The starting design is an antibody Fv, a pair of heavy-chain and light-chain variable domains, and it cannot be placed with any confidence on its target, an NADH dehydrogenase from Dictyostelia. Every structure and effect on binding here comes from computation, not experiment. Residues are numbered sequentially along each chain.

The target sequence is: MEPYSRAELIVSVDSIWSVCERTMYAFEKCKIDNGNDPQACLKYSVSVAGCTQKIMREITKTCKPELDKAVHCVEENNMRTLKCTKETEELFKCFKTNSFEKLVLLIIDLYKN

The starting design is: VH: QVQLVQSGAEVKKPGSSVKVSCKASGGSIIYRFISWVRQAPGQGLEWMGWIVPHKDTANYAQKFQGRVIITADESSNTAYMELNSLKSEDTAVYYCAKLAIYLDYGPDDEVTLAFDIWGQGTMVTVSS VL: DIVLTQTPLSLPVSLGDQASISCRSSQSLVNKNGNNQLHWYLQKPGQSPKLLIYKASDRDSGVPDRFSGSGSGTDFTLKISRVEAEDLGVYFCSQTTPQLPITFGAGTKLELK

This is the structural model for those sequences.
Amino acid sequence: MEPYSRAELIVSVDSIWSVCERTMYAFEKCKIDNGNDPQACLKYSVSVAGCTQKIMREITKTCKPELDKAVHCVEENNMRTLKCTKETEELFKCFKTNSFEKLVLLIIDLYKN
Amino acid sequence: QVQLVQSGAEVKKPGSSVKVSCKASGGSIIYRFISWVRQAPGQGLEWMGWIVPHKDTANYAQKFQGRVIITADESSNTAYMELNSLKSEDTAVYYCAKLAIYLDYGPDDEVTLAFDIWGQGTMVTVSS
Amino acid sequence: DIVLTQTPLSLPVSLGDQASISCRSSQSLVNKNGNNQLHWYLQKPGQSPKLLIYKASDRDSGVPDRFSGSGSGTDFTLKISRVEAEDLGVYFCSQTTPQLPITFGAGTKLELK
Repeated sequence: MEPYSRAELIVSVDSIWSVCERTMYAFEKCKIDNGNDPQACLKYSVSVAGCTQKIMREITKTCKPELDKAVHCVEENNMRTLKCTKETEELFKCFKTNSFEKLVLLIIDLYKN
Repeated sequence: QVQLVQSGAEVKKPGSSVKVSCKASGGSIIYRFISWVRQAPGQGLEWMGWIVPHKDTANYAQKFQGRVIITADESSNTAYMELNSLKSEDTAVYYCAKLAIYLDYGPDDEVTLAFDIWGQGTMVTVSS
Repeated sequence: DIVLTQTPLSLPVSLGDQASISCRSSQSLVNKNGNNQLHWYLQKPGQSPKLLIYKASDRDSGVPDRFSGSGSGTDFTLKISRVEAEDLGVYFCSQTTPQLPITFGAGTKLELK
């Protein structure tokens, strides 16, 4: 499991949610339902981590310049993404054009038979 | 958070067509695989096909190829299923259903798809 | 097409009983990452199906822990440890392997004796 910085994750939230929405909702619901039990939601946290890792790997592979620009901007602005709307929108646009479309194409190709 | 609301029941004559709508709320339909699944009275579930996100194309079960058209409209956030040349054996409840995408933690490029949200169903009755 | 065979087709129970439902596939449902593409749904009378279990053993959000799924490859089981009135209805297994069409078992009706 590769560690991604807080800045990398924050600027990529729209991209992560666009694919991982169901998994993230399941984990949040489990945490609400189970409070302080660190083991109760372990399998959901593993699923969130796995989905996030795959999306971040795709962003890093296909949108590295846009990611780096957005990361640099938020690091210069105290992690305030609202100061970096252009950069985060360009990152999300790049993801949709290159990474999300590739995920859809992967599913189409897997199911082509 | 996504909800799917379908159009109302329909009574149709053999040989006619039906077009069932499925309006999404809580998220954009064009980023979702939306399937249509039917259930004849007293029978099991039968997958008809799906619309591919961001594409004007669909995949259909071979049984329905040539009779079914599945589309989606971004502006109304609505998916449609049109079934042509209706026969009495097409009498069924028709569901739209959203596929959730689960990305696995693992080295291979694999996904898991499962129907996480279903519409309420639309009864289509085909009778003379 | 992949055939899913459920047994039994009807399962009479008393409230509080343990229930066990089998689903057998005509071919393996495991993907390259070792995840089984087998899911369980409950359809209560007059309602649409609702997801209970995905990937053979993972409970959907809000599904009580009295539901458990197990099995791998071609043989799968859904267990209910203590049947409650709200558990009555028809249980379907379904597969979403890349071999289209997506198929469903014929269903198991869980009903009171």

What happens with two light-chain mutations, S to M at position 61 in CDR-L2 and P to R at position 98 in CDR-L3? The predicted effect is positive, and both are kept. A definite pose emerges, with M61 against target Y25 and K29 and R98 against target L110. Longer side chains may supply missing reach, though neither mutation can be credited alone.

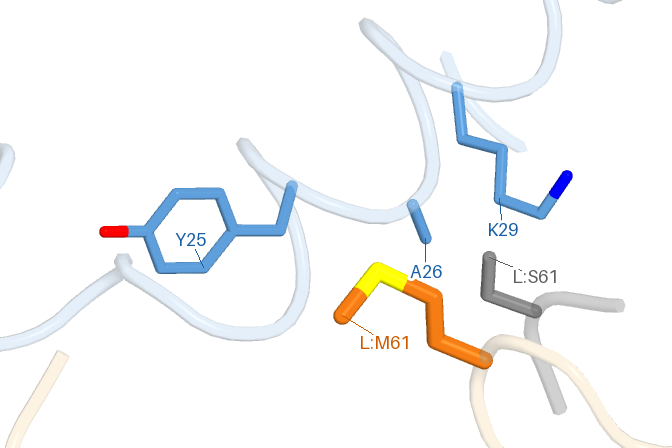
Light-chain S to M at position 61, with the old side chain gray, the new one orange, and target Y25, A26 and K29 blue. These views use one predicted model apiece and draw its polar contacts as dashes; the description keeps to bonds found in a majority of the models.

What about heavy-chain K to Y at position 98, in CDR-H3? Against the best design so far, the predicted effect is negative. The lysine forms a salt bridge with target E21, which neutral tyrosine cannot do, and that may be why the pose becomes uncertain.

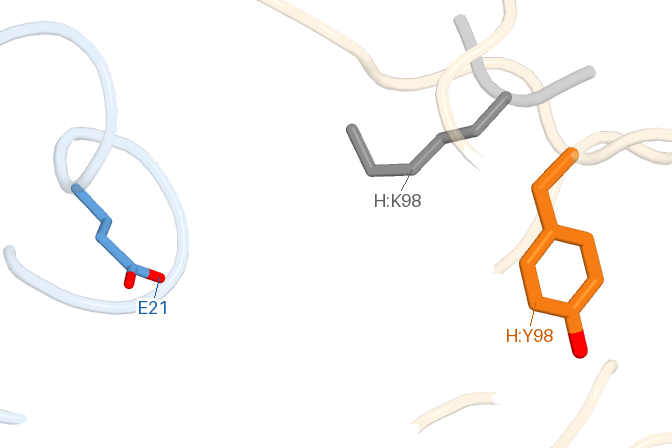
Heavy-chain K to Y at position 98, beside target E21.

How does the design respond to heavy-chain D to E at position 109 and E to D at position 110, both in CDR-H3? The predicted effect is about neutral, and the pair is not adopted. Position 109 still rests on target L106, while position 110 still grazes target L110 but leaves K54. Preserving both charges probably limits the disturbance.

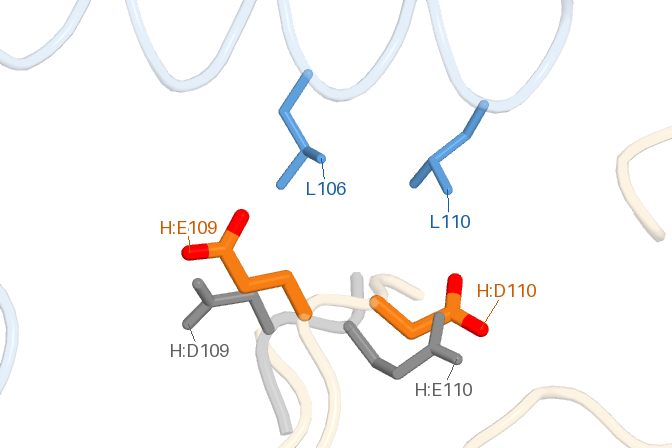
Heavy-chain D to E at position 109 and E to D at position 110, with target L106 and L110.

What follows from heavy-chain R to G at position 32 in CDR-H1, together with light-chain D to N at position 60 in CDR-L2? This mutant's predicted effect is negative. R32 only brushes target E21, whereas D60 forms a salt bridge with target R22, and without them no reliable pose remains. The lost bridge is a plausible cause, but glycine could also loosen its loop.

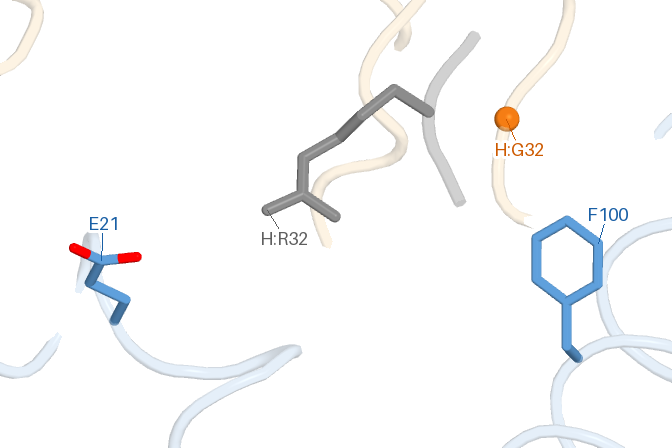
Heavy-chain R to G at position 32, near target E21 and F100.

And heavy-chain L to E at position 113, in CDR-H3? The prediction is negative. Leucine lies against target I107 and Y111, while the glutamate mutant has no dependable placement. A charge is probably costly to bury on such a hydrophobic patch.

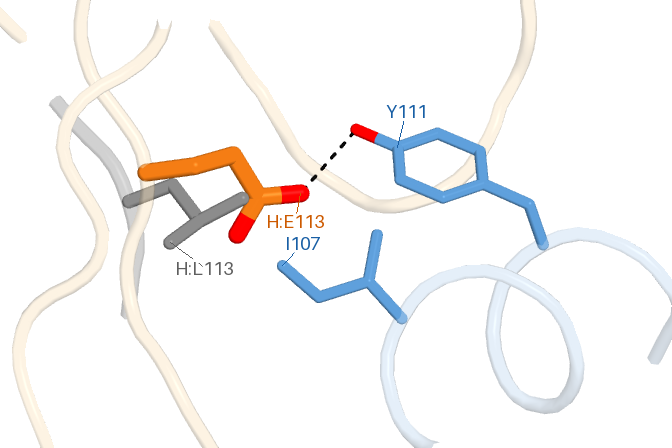
Heavy-chain L to E at position 113, with target I107 and Y111.

What if the light chain takes D to T at position 60 and R to K at position 98? The predicted effect is negative. Threonine cannot keep the salt bridge to target R22, lysine may not reproduce arginine's fit on target L110, and confidence in the pose is lost. Both mutants lacking D60 fare worse, suggesting that its charge matters, although each carries a second mutation.

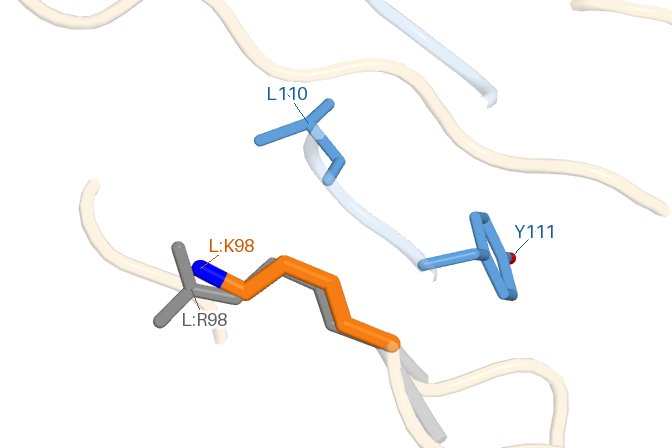
Light-chain R to K at position 98, laid onto the earlier design's pose beside target L110 and Y111.

What would you expect from light-chain D to W at position 58, in CDR-L2? The predicted effect is strongly positive, making this the best design so far. Aspartate's salt bridge with target K43 gives way to tryptophan packing across K43, Y44 and S47. The broad ring apparently gains more by covering surface than the charge pair provides. Elsewhere, heavy-chain R32 gains contact with target F100.

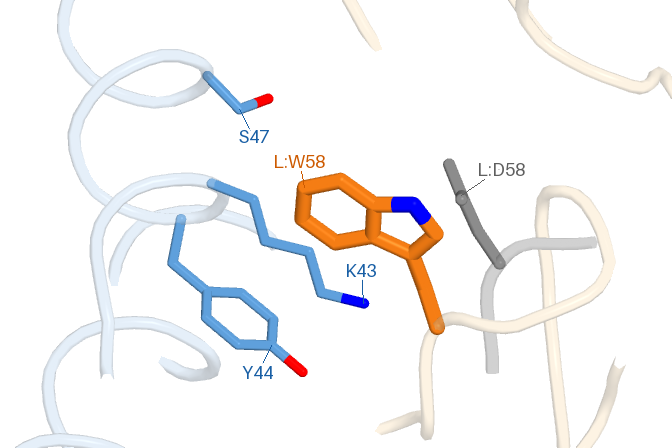
Light-chain D to W at position 58, with target K43, Y44 and S47.

How does heavy-chain Y to H at position 102, in CDR-H3, compare? Its predicted effect is strongly negative. Tyrosine leans on target R22, and with histidine the complex cannot be reliably placed. The smaller, more polar ring may suit the surroundings of that arginine poorly.

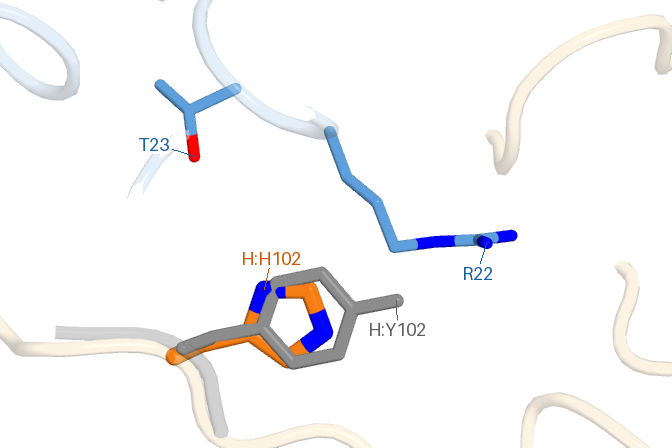
Heavy-chain Y to H at position 102, near target R22 and T23.

What comes of light-chain W to D at position 58 with R to P at position 98? Restoring these starting residues has a strongly negative predicted effect. Aspartate recovers the bridge to target K43 but gives up the ring's packing, and proline touches target Y111 instead of L110. This fits the earlier advantage of tryptophan, while leaving the share of position 98 unresolved.

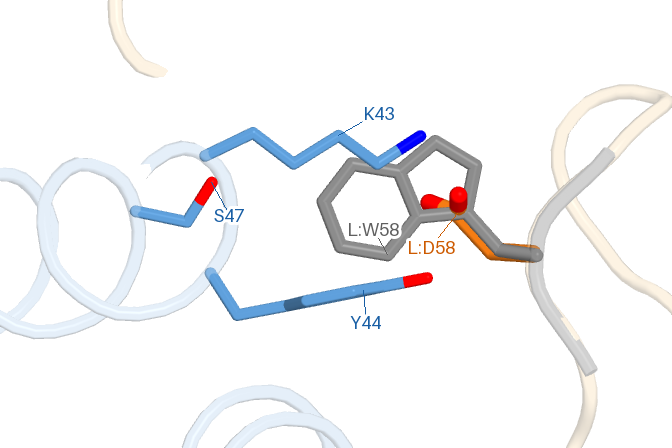
Light-chain W to D at position 58, with target K43, Y44 and S47.

What about heavy-chain P to L at position 53 in CDR-H2, paired with Y to M at position 102? Strongly positive is the prediction, and both are carried forward. The direct contacts do not explain it: neither residue at position 53 steadily touches the target, and methionine only skims target R22, where tyrosine packs. The loops may settle differently, since heavy-chain T57 now meets target I108, and light-chain Y54 and M61 reach target R22 and E21, respectively. Either mutation, or both, could be responsible.

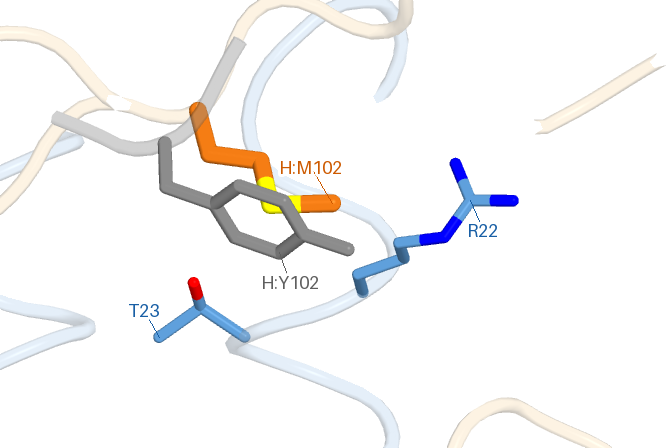
Heavy-chain Y to M at position 102, near target R22 and T23.

Where do heavy-chain V to T at position 52 and N to Y at position 59, both in CDR-H2, lead? They give a negative predicted effect. Threonine keeps valine's contacts with target V104 and I108, and position 59 has no lasting contact either way. A hydroxyl may be unwelcome on that nonpolar patch, and heavy-chain K55 also loses its salt bridge to target E101.

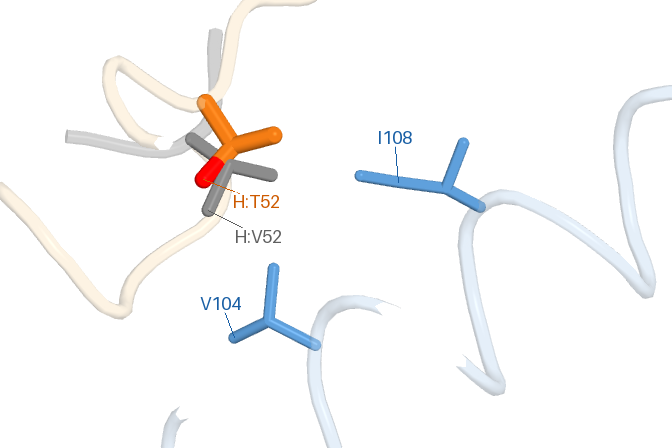
Heavy-chain V to T at position 52, with target V104 and I108.

And if heavy-chain V to T at position 52 comes with H to L at position 54 in the same loop? Here the predicted effect is strongly negative. Threonine again meets target V104 and I108, and leucine reaches target E101 and V104, where histidine has no steady contact. However, the bridge from heavy-chain K55 to E101 disappears, as does the packing of heavy-chain R32 and I101 on target F100. Those losses may outweigh the gains.

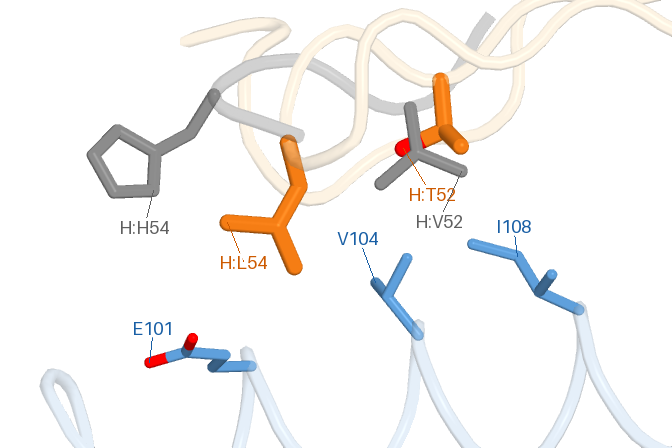
Heavy-chain V to T at position 52 and H to L at position 54, with target E101, V104 and I108.

What do heavy-chain P to E at position 107 in CDR-H3 and light-chain T to W at position 97 in CDR-L3 do? Their predicted effect is negative. Local contacts offer little explanation, since position 107 keeps its backbone hydrogen bond to target K54 and position 97 still just grazes target Y111. Heavy-chain G106 does lose its backbone bond to K54, so proline may help shape the loop.

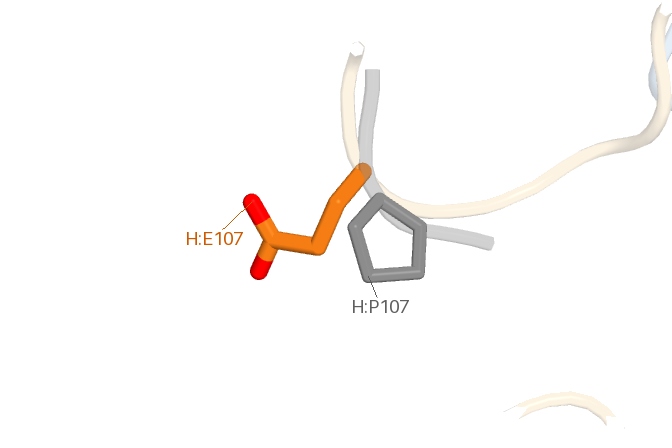
Heavy-chain P to E at position 107, with no target residue near enough to draw.

How about heavy-chain D to V at position 108 and D to K at position 116, both in CDR-H3? The predicted effect is strongly negative. Valine gives up a salt bridge with target R57 and merely brushes K54. Lysine still touches target R22, but replaces a salt bridge with neighbouring like charges. Both target arginines appear to prefer acidic partners, though the two costs cannot be separated.

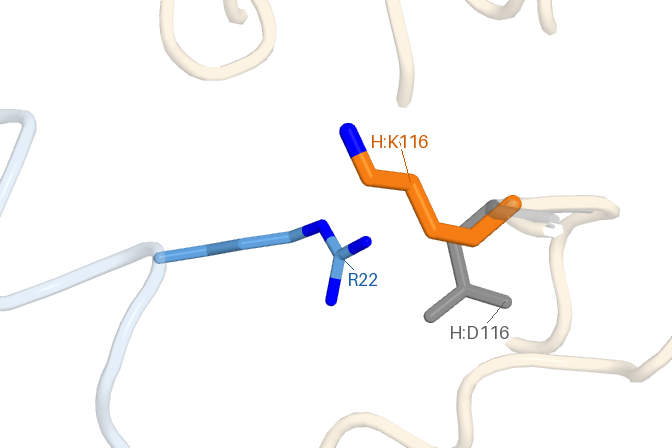
Heavy-chain D to K at position 116, beside target R22.

What results from light-chain W to F at position 58 and M to E at position 61? The pair has a strongly negative predicted effect. In the best design so far, tryptophan spans target A26, Y44 and S47, whereas phenylalanine meets K43 and Y44. Glutamate retains methionine's contact with target Y25 but loses E21. The smaller ring and repulsion from E21 may both contribute.

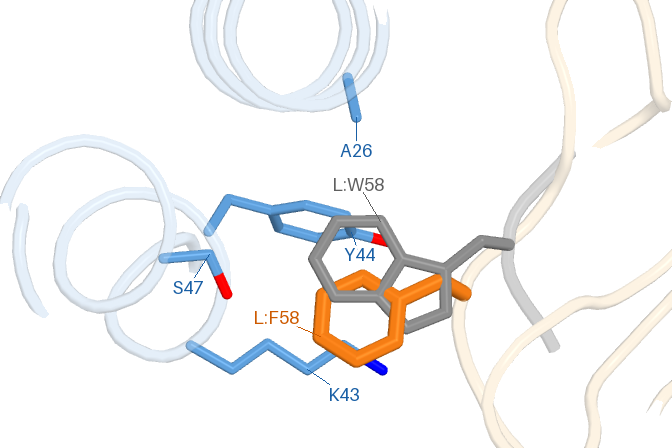
Light-chain W to F at position 58, with target A26, K43, Y44 and S47.

What does heavy-chain H to L at position 54 do by itself? Alone, its predicted effect is strongly negative. Leucine again adds packing on target E101 and V104, while heavy-chain K55 loses its bridge to E101, and heavy-chain R32 and T57 leave target F100 and I108. The new contact seems to displace more valuable ones, which could also account for the earlier mutant containing this leucine.

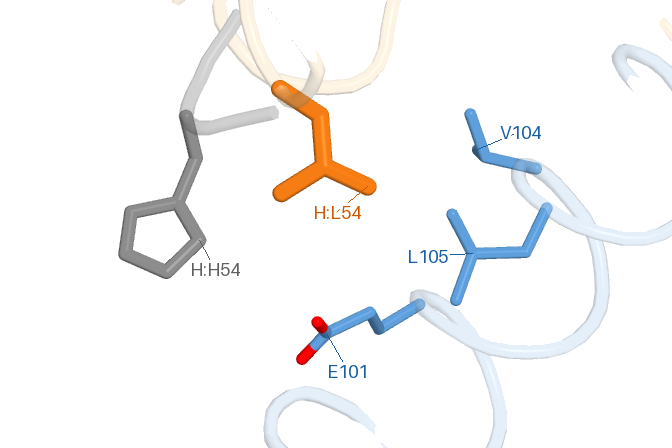
Heavy-chain H to L at position 54, with target E101, V104 and L105.

The best design overall carries heavy-chain L53 and M102 with light-chain W58, M61 and R98. Its modelled interface is confident, and the predicted effect relative to the start is strongly positive.

Its sequence is: VH: QVQLVQSGAEVKKPGSSVKVSCKASGGSIIYRFISWVRQAPGQGLEWMGWIVLHKDTANYAQKFQGRVIITADESSNTAYMELNSLKSEDTAVYYCAKLAIMLDYGPDDEVTLAFDIWGQGTMVTVSS VL: DIVLTQTPLSLPVSLGDQASISCRSSQSLVNKNGNNQLHWYLQKPGQSPKLLIYKASWRDMGVPDRFSGSGSGTDFTLKISRVEAEDLGVYFCSQTTRQLPITFGAGTKLELK

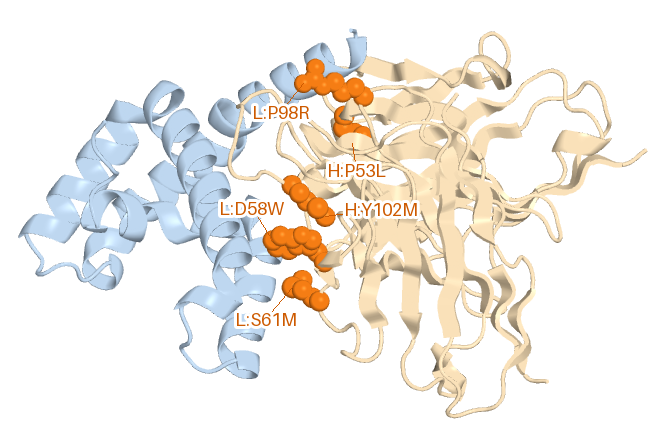
The whole final complex, with the target pale blue, the binder pale orange and side chains that differ from the start as orange spheres.

So what does this target want from a binder? The predictions favor broad packing across its helices. The clearest case is light-chain W58 over target A26, Y44 and S47, with uncharged M61 nearby on target E21 and Y25. Heavy-chain F33, V52, I101 and L113 supply nonpolar side chains for target F100, V104, I107, I108 and Y111, while light-chain R98 lies along target L110. Heavy-chain L103 nestles among target V19, C51 and I55, and the CDR-H3 backbone hydrogen-bonds to target K54.

Around that packing, the predictions favor complementary charges: acids at light-chain 60 and heavy-chain 116 for target R22, an acid at heavy-chain 108 for target R57, and lysine at heavy-chain 55 for target E101. They also favor lysine over tyrosine at heavy-chain 98, and support heavy-chain L53 and M102 as a pair. They argue against a charge at heavy-chain 113, histidine at heavy-chain 102, a smaller side chain at light-chain 58, and leucine at heavy-chain 54, where an added contact comes with the loss of others around it.